User: The target is an AraC effector-binding domain-containing protein from Bacteria, and the binder is a minibinder.

Target sequence: MDLKRQQIDAFTVAGLRVRTTNATEHQPETAKIGPMWGRFFGEELAESIPGKSANSPIYGVYSAYESDASGEFDITAGVAVNAPTKDFESVLIEAGEYLVFEAQGPLPDAVISTWGKIWKFFEENPQIQRRYVTDFEAYTGPESVSVCIGVR
Starting binder sequence: QKITRKEAFKLFQEQLEDIVKEILKDFKPDEDENEEEFAERYSKLFKKRMKEKNVPIPKEPKFAIFFSIQYSSALRALAQRFKELKKKQ

Predicted complex (target, then binder):
């Protein structure tokens, strides 16, 4: 698995958005992320969002953080687009420096390994500060994910 | 029983949601468990529940990506709760 610090230019993701907390998501009766993704895939929105960039990954974008991971945040399920559209929510992924955690391998094990490494990395490197503006996951296939964490 | 691709996805979604609900209600960290060990135990339990319900691990890209997302969102919620429980000590 590669870890790279990369400058990423701003771009727009369009799709479905919910605002939630991890406490809400821990409660099965109130969880919002799962149903949002169920609608996104069930209605095949990746193929129908106007202005989708060619070969866009499927993105999960974390944004509008109230504070850090313990507070409220938005998550947008979507694809990269050239411009916002009126029928879909959109979010601007902030230009800046990201730590990019890339994983290849059978899902779900690759995703577990990647998040475990992210948690361990920030625990071991407290001098590296997350921005908490935008973070995102980019799914390019059934065995390929990049998790991009905005850093200062 | 033959069903459409759309019906197959909806059934898969419902099955995964049921598994997530079961795990979220009962799954808790063990003593001296770190986050990586917690995630591994979660993974084993999730796969066990899928087998018990006769839900195959999907190979079709749409199903596989959805599976990974459902799986990781639940894991992230559990991991945040794990951190909060540790802070209260």

The structures and binding effects discussed here are computed, and only experiments could confirm them. The first candidate carries two mutations, K21D in helix 1 and I69R in helix 3. Do they help or hurt predicted binding?

Model: They hurt, by a large predicted margin, so the starting design remains the best design so far. I69 packs on the target's W37, F41 and Y139. R69 loses F41, though it gains an H-bond to Y62 and a salt bridge with E137. D21 still touches P28, as K21 did. Arginine's charge probably suits this largely aromatic patch less well than greasy isoleucine, but the pair doesn't isolate either mutation.

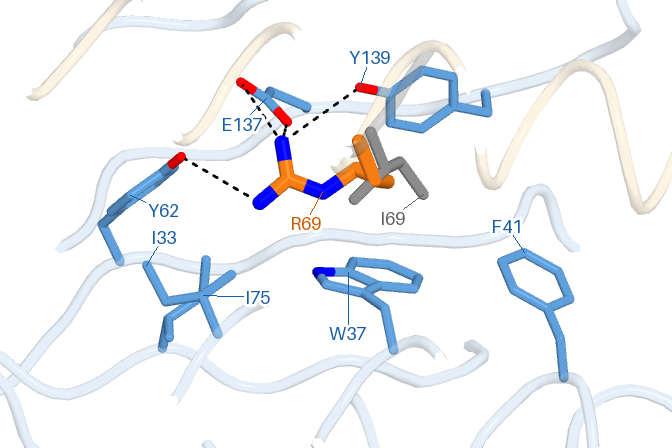
I69R in helix 3, with the old side chain in gray, the new one in orange and target residues including W37, F41, E137 and Y139 in blue. Dashes in these pictures mark polar contacts in a single prediction; the text goes by what most predictions agree on, which may be fewer bonds.

User: Next come F66V and Y71W, both in helix 3. Does this pair reduce the binder's predicted affinity for the target?

Model: Yes, it is predicted to reduce it greatly, and neither mutation is kept. F66 sits against the target's W37, G38 and F41, while Y71 rests on P108 and I112. The model can't place either new side chain reliably, so there are no new contacts to compare. One plausible cost is that valine is smaller than phenylalanine and fills less of the space beside W37 and F41.

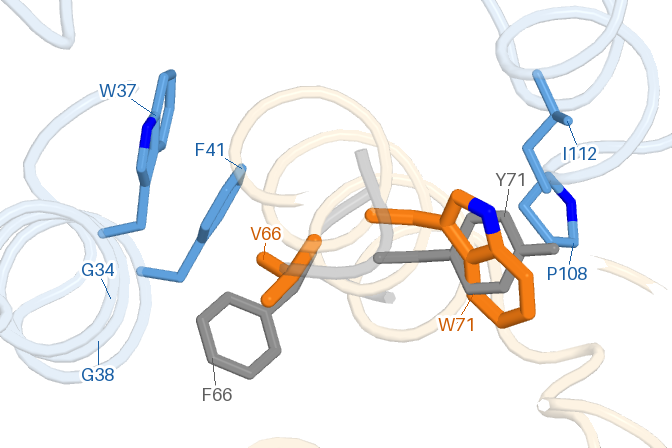
F66V and Y71W in helix 3, near the target's W37, F41, P108 and I112.

User: Would swapping the best design so far for the E17H, S68Q variant improve the predicted hit? E17 is in helix 1 and S68 in helix 3.

Model: No, it's predicted to be a lateral change, and the best design so far stays as it was. E17 only grazes the target's P35, whereas H17 packs on P28. S68 touches L107. Q68 keeps that contact, adds V111 and Y139, and its side chain H-bonds to the backbone of G141. The contacts don't explain why these apparent gains bring no predicted benefit.

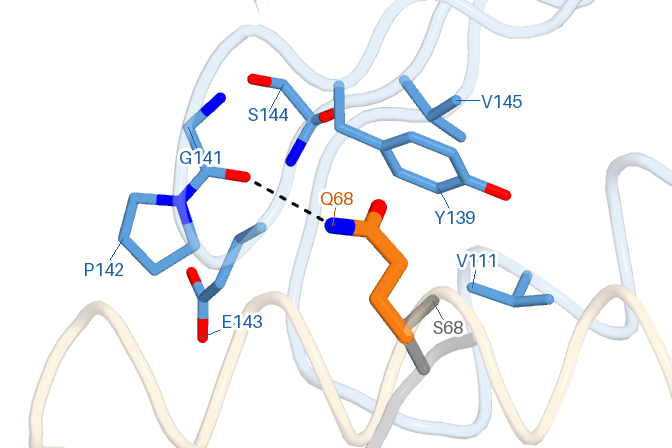
S68Q in helix 3, near the target's V111, Y139 and G141.

User: Position 68 comes up again, this time as S68A, together with L24N in helix 1. Can this variant out-bind the best design so far in the predictions?

Model: Yes, it can, by a large predicted margin. Both mutations carry forward in a new best design so far. L24 packs on the target's H26; N24 keeps that contact and adds a side-chain H-bond to H26's backbone. A68 keeps L107 and gains Y139, even as R5 loses its salt bridge with E44. A small, nonpolar alanine plausibly suits L107 and Y139, but the two mutations were tested together, so the credit can't be divided.

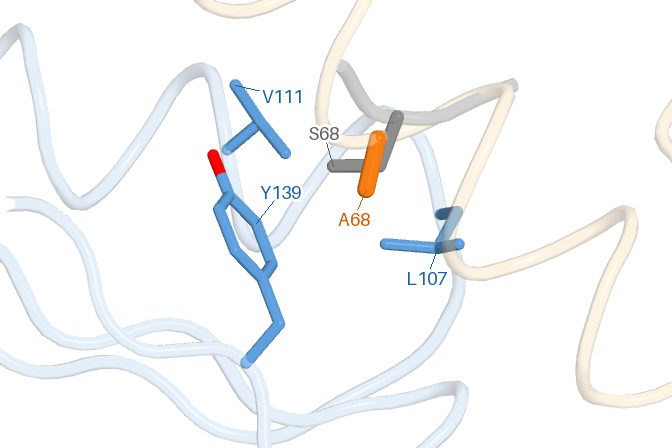
S68A in helix 3, near the target's L107, V111 and Y139.

User: On that new background, do N34S, in a loop, and A39N, in helix 2, help or hurt?

Model: They are predicted to hurt, plainly though not drastically, so neither is adopted. N34 makes only slight contact with the target's E123, and S34 makes no lasting contact at all. A39 packs on W119, which N39 merely grazes. Asparagine's polar side chain may be a poorer partner for W119 than alanine, though the pair leaves the share of each mutation open.

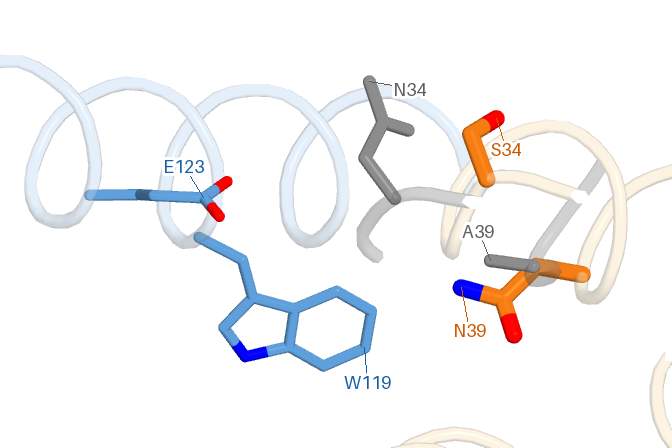
N34S and A39N, near the target's W119 and E123.

User: Now A64N and R76P, both in helix 3. Does the pair reduce predicted affinity for the target?

Model: Yes, the predicted reduction is large, and A64 and R76 both stay. A64 packs on the target's P142, but N64 only brushes P142 and L107. R76 lies on Y62 and W115; P76 loses both and just reaches N22 and W119. Proline also tends to disrupt helices, a likely reason for trouble at 76, but A64N may contribute too.

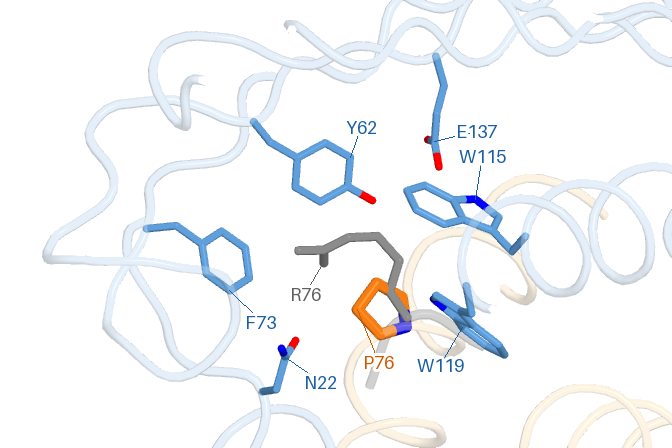
R76P in helix 3, near the target's Y62, W115 and W119.

User: Would swapping the best design so far for a variant with S43I in helix 2 and P61Y at helix 3 improve the predicted hit?

Model: No, it's a large predicted setback, and neither mutation is kept. Locally, little seems wrong: I43 still packs on the target's I112, as S43 did, and Y61 keeps P61's contact with P142 while adding G141. Elsewhere, K21 loses its salt bridge with E29 and A39 its packing on W119. Both new side chains are bulkier, which may be hard to accommodate, but the contacts don't settle the matter.

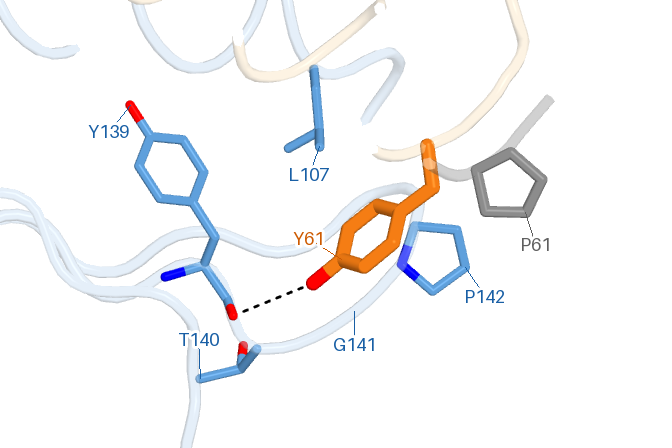
P61Y in helix 3, near the target's L107, Y139, G141 and P142.

User: The next candidate has K47L in helix 2 and I69G in helix 3. Can it out-bind the best design so far in the predictions?

Model: No, it falls far short in the predictions, so K47 and I69 remain. K47 packs on the target's P108 and forms a salt bridge with D109, while L47 only skims D109. I69's packing on W37, F41 and Y139 shrinks to faint contact with W37 and Y139. Leucine has no charge to pair with D109 and glycine has no side chain to pack, so either change could plausibly cost binding.

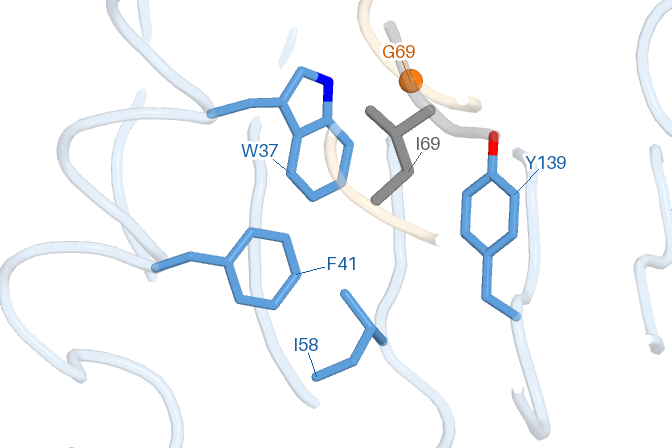
I69G in helix 3, near the target's W37, F41, I58 and Y139.

User: Do A77S and R81N, both near the end of helix 3, help or hurt?

Model: They are predicted to hurt, to a plain degree, and are not carried forward. S77 keeps A77's contact with the target's E25 and adds side-chain H-bonds to the backbones of N22 and H26. R81 packs on H26, but N81 hardly reaches it. The shorter asparagine may give up useful contact there, although L75 also loses V111 and W115, and the mutations weren't separated.

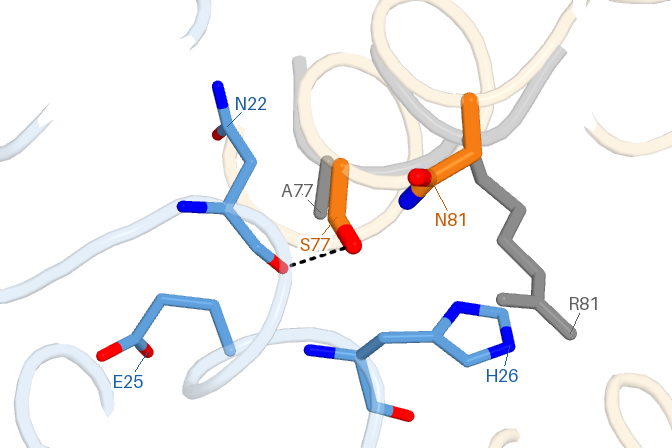
A77S and R81N in helix 3, near the target's N22, E25 and H26.

User: What about P61D with L75F, again in helix 3: does the pair reduce predicted affinity?

Model: No, it leaves it about as is, so the best design so far doesn't change. D61 still packs on the target's P142, as P61 did. L75 touches V111, I112, W115 and W119; F75 keeps only I112 and W115. S72 also loses its H-bonds to W115 and E137. Phenylalanine is still large and nonpolar, which may help position 75 tolerate the swap.

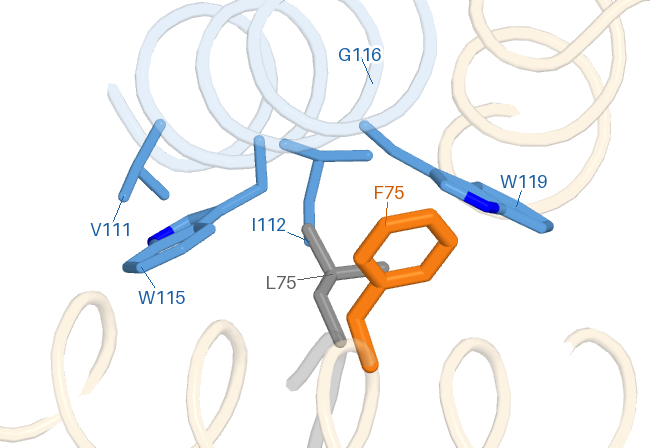
L75F in helix 3, near the target's V111, I112, W115 and W119.

User: Would swapping in the I65E, I69D variant, with two acids in helix 3, improve the predicted hit?

Model: No, it's a large predicted setback, and both isoleucines stay. I65 packs on the target's F41, Y139 and G141, and I69 on W37, F41 and Y139. Neither acid gets a dependable position in the model, so the new contacts can't be read. Placing negative charge where greasy side chains meet aromatic residues is the likely problem, but the pair doesn't show which acid costs more.

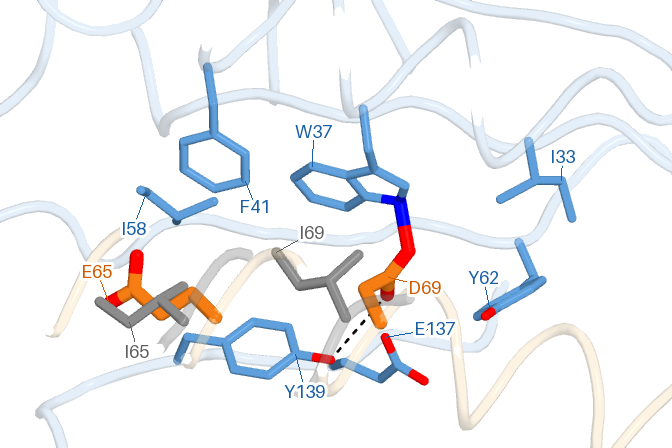
I65E and I69D in helix 3, near the target's W37, F41, E137 and Y139.

User: Can a variant with F9V in helix 1 and K62E in helix 3 out-bind the best design so far in the predictions?

Model: No, it falls plainly short in the predictions, and neither mutation is adopted. V9 retains F9's contact with the target's F41 and adds G38 and G42. E62 still packs on F41, but K62's salt bridge with E47 gives way to two negative charges close together. That charge reversal is a reasonable suspect, though F9V could also contribute.

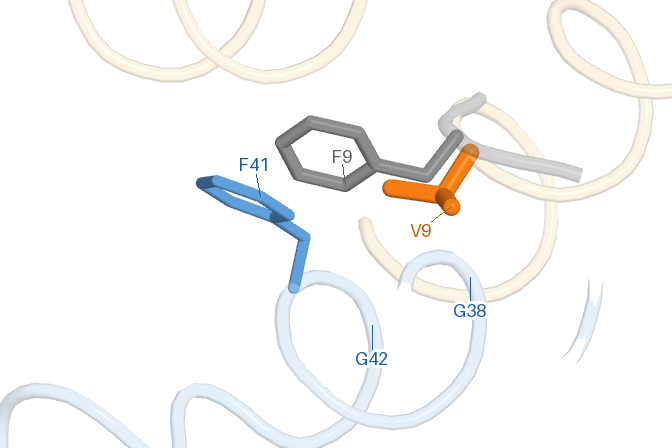
F9V in helix 1, near the target's G38, F41 and G42.

User: Do K21E in helix 1 and F66D in helix 3 help or hurt?

Model: They are predicted to hurt badly, so K21 and F66 are retained. K21 packs on the target's E29 and forms a salt bridge with it; E21 loses both and only skims P28. F66 packs on W37, G38 and F41, of which D66 keeps F41 alone. A small, charged aspartate is probably a poor stand-in for phenylalanine here, but the lost salt bridge may matter as well.

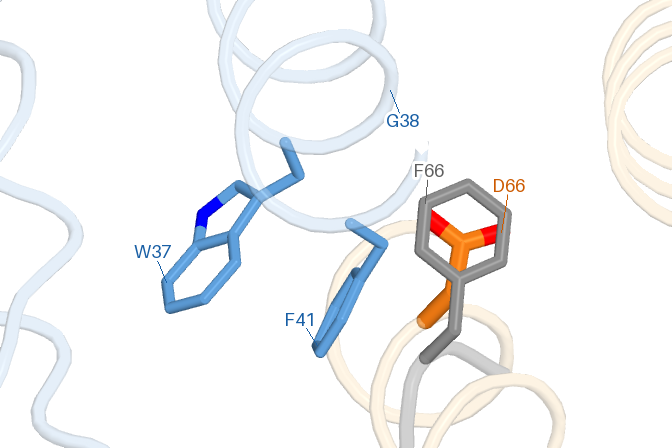
F66D in helix 3, near the target's W37, G38 and F41.

User: I69G returns, now paired with K21R. Does this variant reduce predicted affinity?

Model: Yes, it is predicted to reduce it plainly, and the best design so far stands. R21 preserves the salt bridge with the target's E29 but not K21's packing on it. G69 loses F41 and makes only light contact with I33, W37 and Y139. Since position 21 keeps its positive charge, the missing side chain at 69 is the likelier cost, though this pair can't prove it.

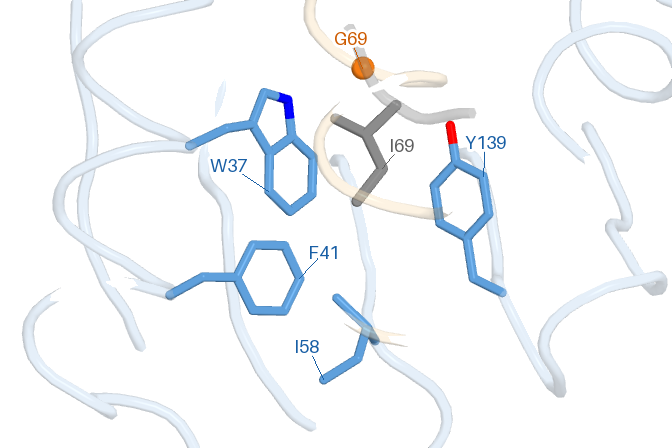
I69G in helix 3, near the target's W37, F41, I58 and Y139.

User: Would swapping the best design so far for one with F9I in helix 1 and F67Y in helix 3 improve the predicted hit?

Model: No, it's a large predicted setback, and both phenylalanines remain. I9 keeps F9's contact with the target's F41 and adds G38. F67 packs on L107 and P108, while Y67 keeps only P108. Tyrosine's added polar group may fit less well beside those nonpolar residues, but the contacts are too similar to account for such a large drop.

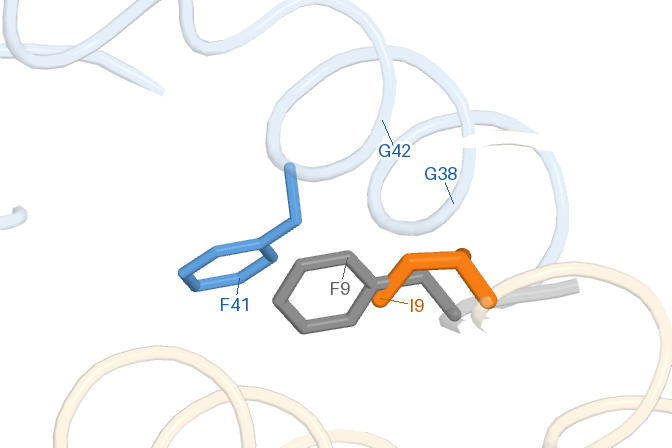
F9I in helix 1, near the target's G38, F41 and G42.

User: Can a variant with R5F in helix 1 and E35R in helix 2 out-bind the best design so far in the predictions?

Model: No, it falls plainly short in the predictions, so neither mutation is taken up. The local contacts look favorable: F5 packs on the target's E44, which R5 only grazes, and R35 keeps E35's packing on W119 while adding a salt bridge with E123. Elsewhere, E17 loses P28, A39 loses W119, and S72 loses its H-bond to W115. The contacts give no clear reason for the result.

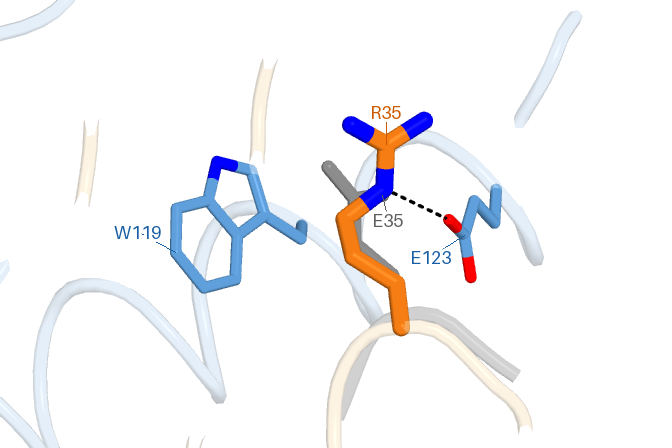
E35R in helix 2, near the target's W119 and E123.

User: Do A64E and S72K, both in helix 3, help or hurt?

Model: They are predicted to hurt badly, and neither is kept. A64 packs on the target's P142, which E64 scarcely meets. S72 H-bonds to W115 and E137; K72 packs on both, forms a salt bridge with E137 and H-bonds to Y62. Those additions evidently don't rescue the candidate. A large, charged glutamate may suit the spot by P142 less well than alanine, but S72K could share the blame.

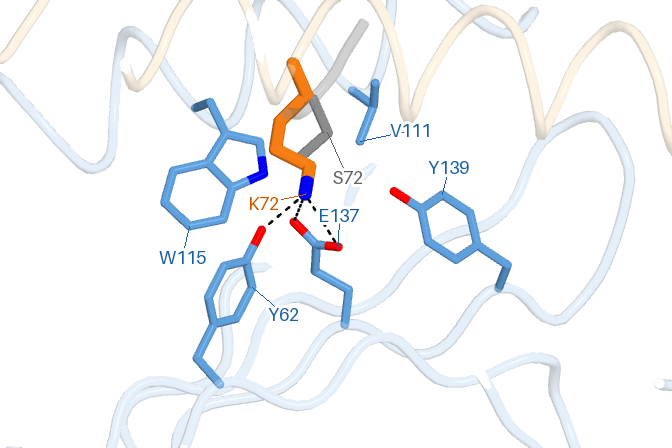
S72K in helix 3, near the target's Y62, W115, E137 and Y139.

User: Position 35 changes again, as E35V, beside E36K in the same helix. Does this pair reduce predicted affinity?

Model: No, it is predicted to raise it, by a plain margin, and both mutations carry forward. V35 still packs on the target's W119, as E35 did, and K36 still packs on G116, as E36 did. A77 also gains contact with H26. Nonpolar valine may suit W119 better than a charged side chain, but the contacts barely change and the two mutations weren't tested apart.

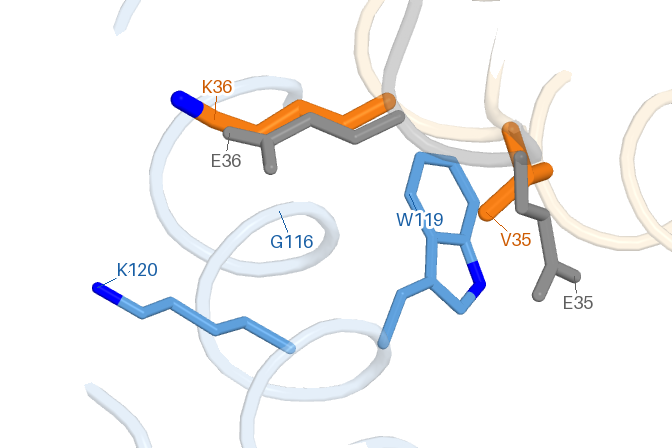
E35V and E36K in helix 2, near the target's G116, W119 and K120.

User: Which design finishes as the best, and what does this target want from a binder?

Model: The best is the starting design with L24N, S68A, E35V and E36K, predicted to bind far better than the start.

Final binder sequence: QKITRKEAFKLFQEQLEDIVKEINKDFKPDEDENVKEFAERYSKLFKKRMKEKNVPIPKEPKFAIFFAIQYSSALRALAQRFKELKKKQ

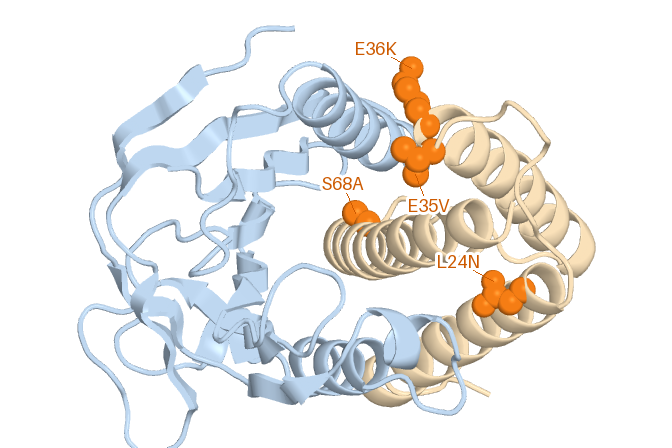
The whole final complex, with the target in pale blue, the binder in pale orange and the side chains that differ from the start shown as orange spheres.

The predictions favor a greasy core on the binder's helix 3. I65, F66 and I69 meet the target's W37, F41 and Y139, and every change tried there lost, whether to a charge, to glycine or, at F66, to smaller valine. F67 extends this surface to L107 and P108. F9 packs on F41, and both smaller replacements lost, each alongside another mutation.

Small side chains look best at two nearby positions. Alanine at 64 sits against P142, and both N and E lost there in pairs. Alanine at 68 meets L107 and Y139 and belongs to a winning pair, while Q68 was neutral in another.

Around the core, positive charge has clear partners: K21 with E29, K47 with D109 and K62 with E47. Avoid reversing these charges. N24 can H-bond to H26's backbone, S72 to W115 and E137. By W119, the predictions favor valine at 35 and alanine at 39.

Avoid proline at 76, and don't count on an added salt bridge or H-bond to make up for a lost greasy contact: I69R gained both and still lost. Nearly all these lessons come from paired mutations, so they're best treated as leads to test one at a time.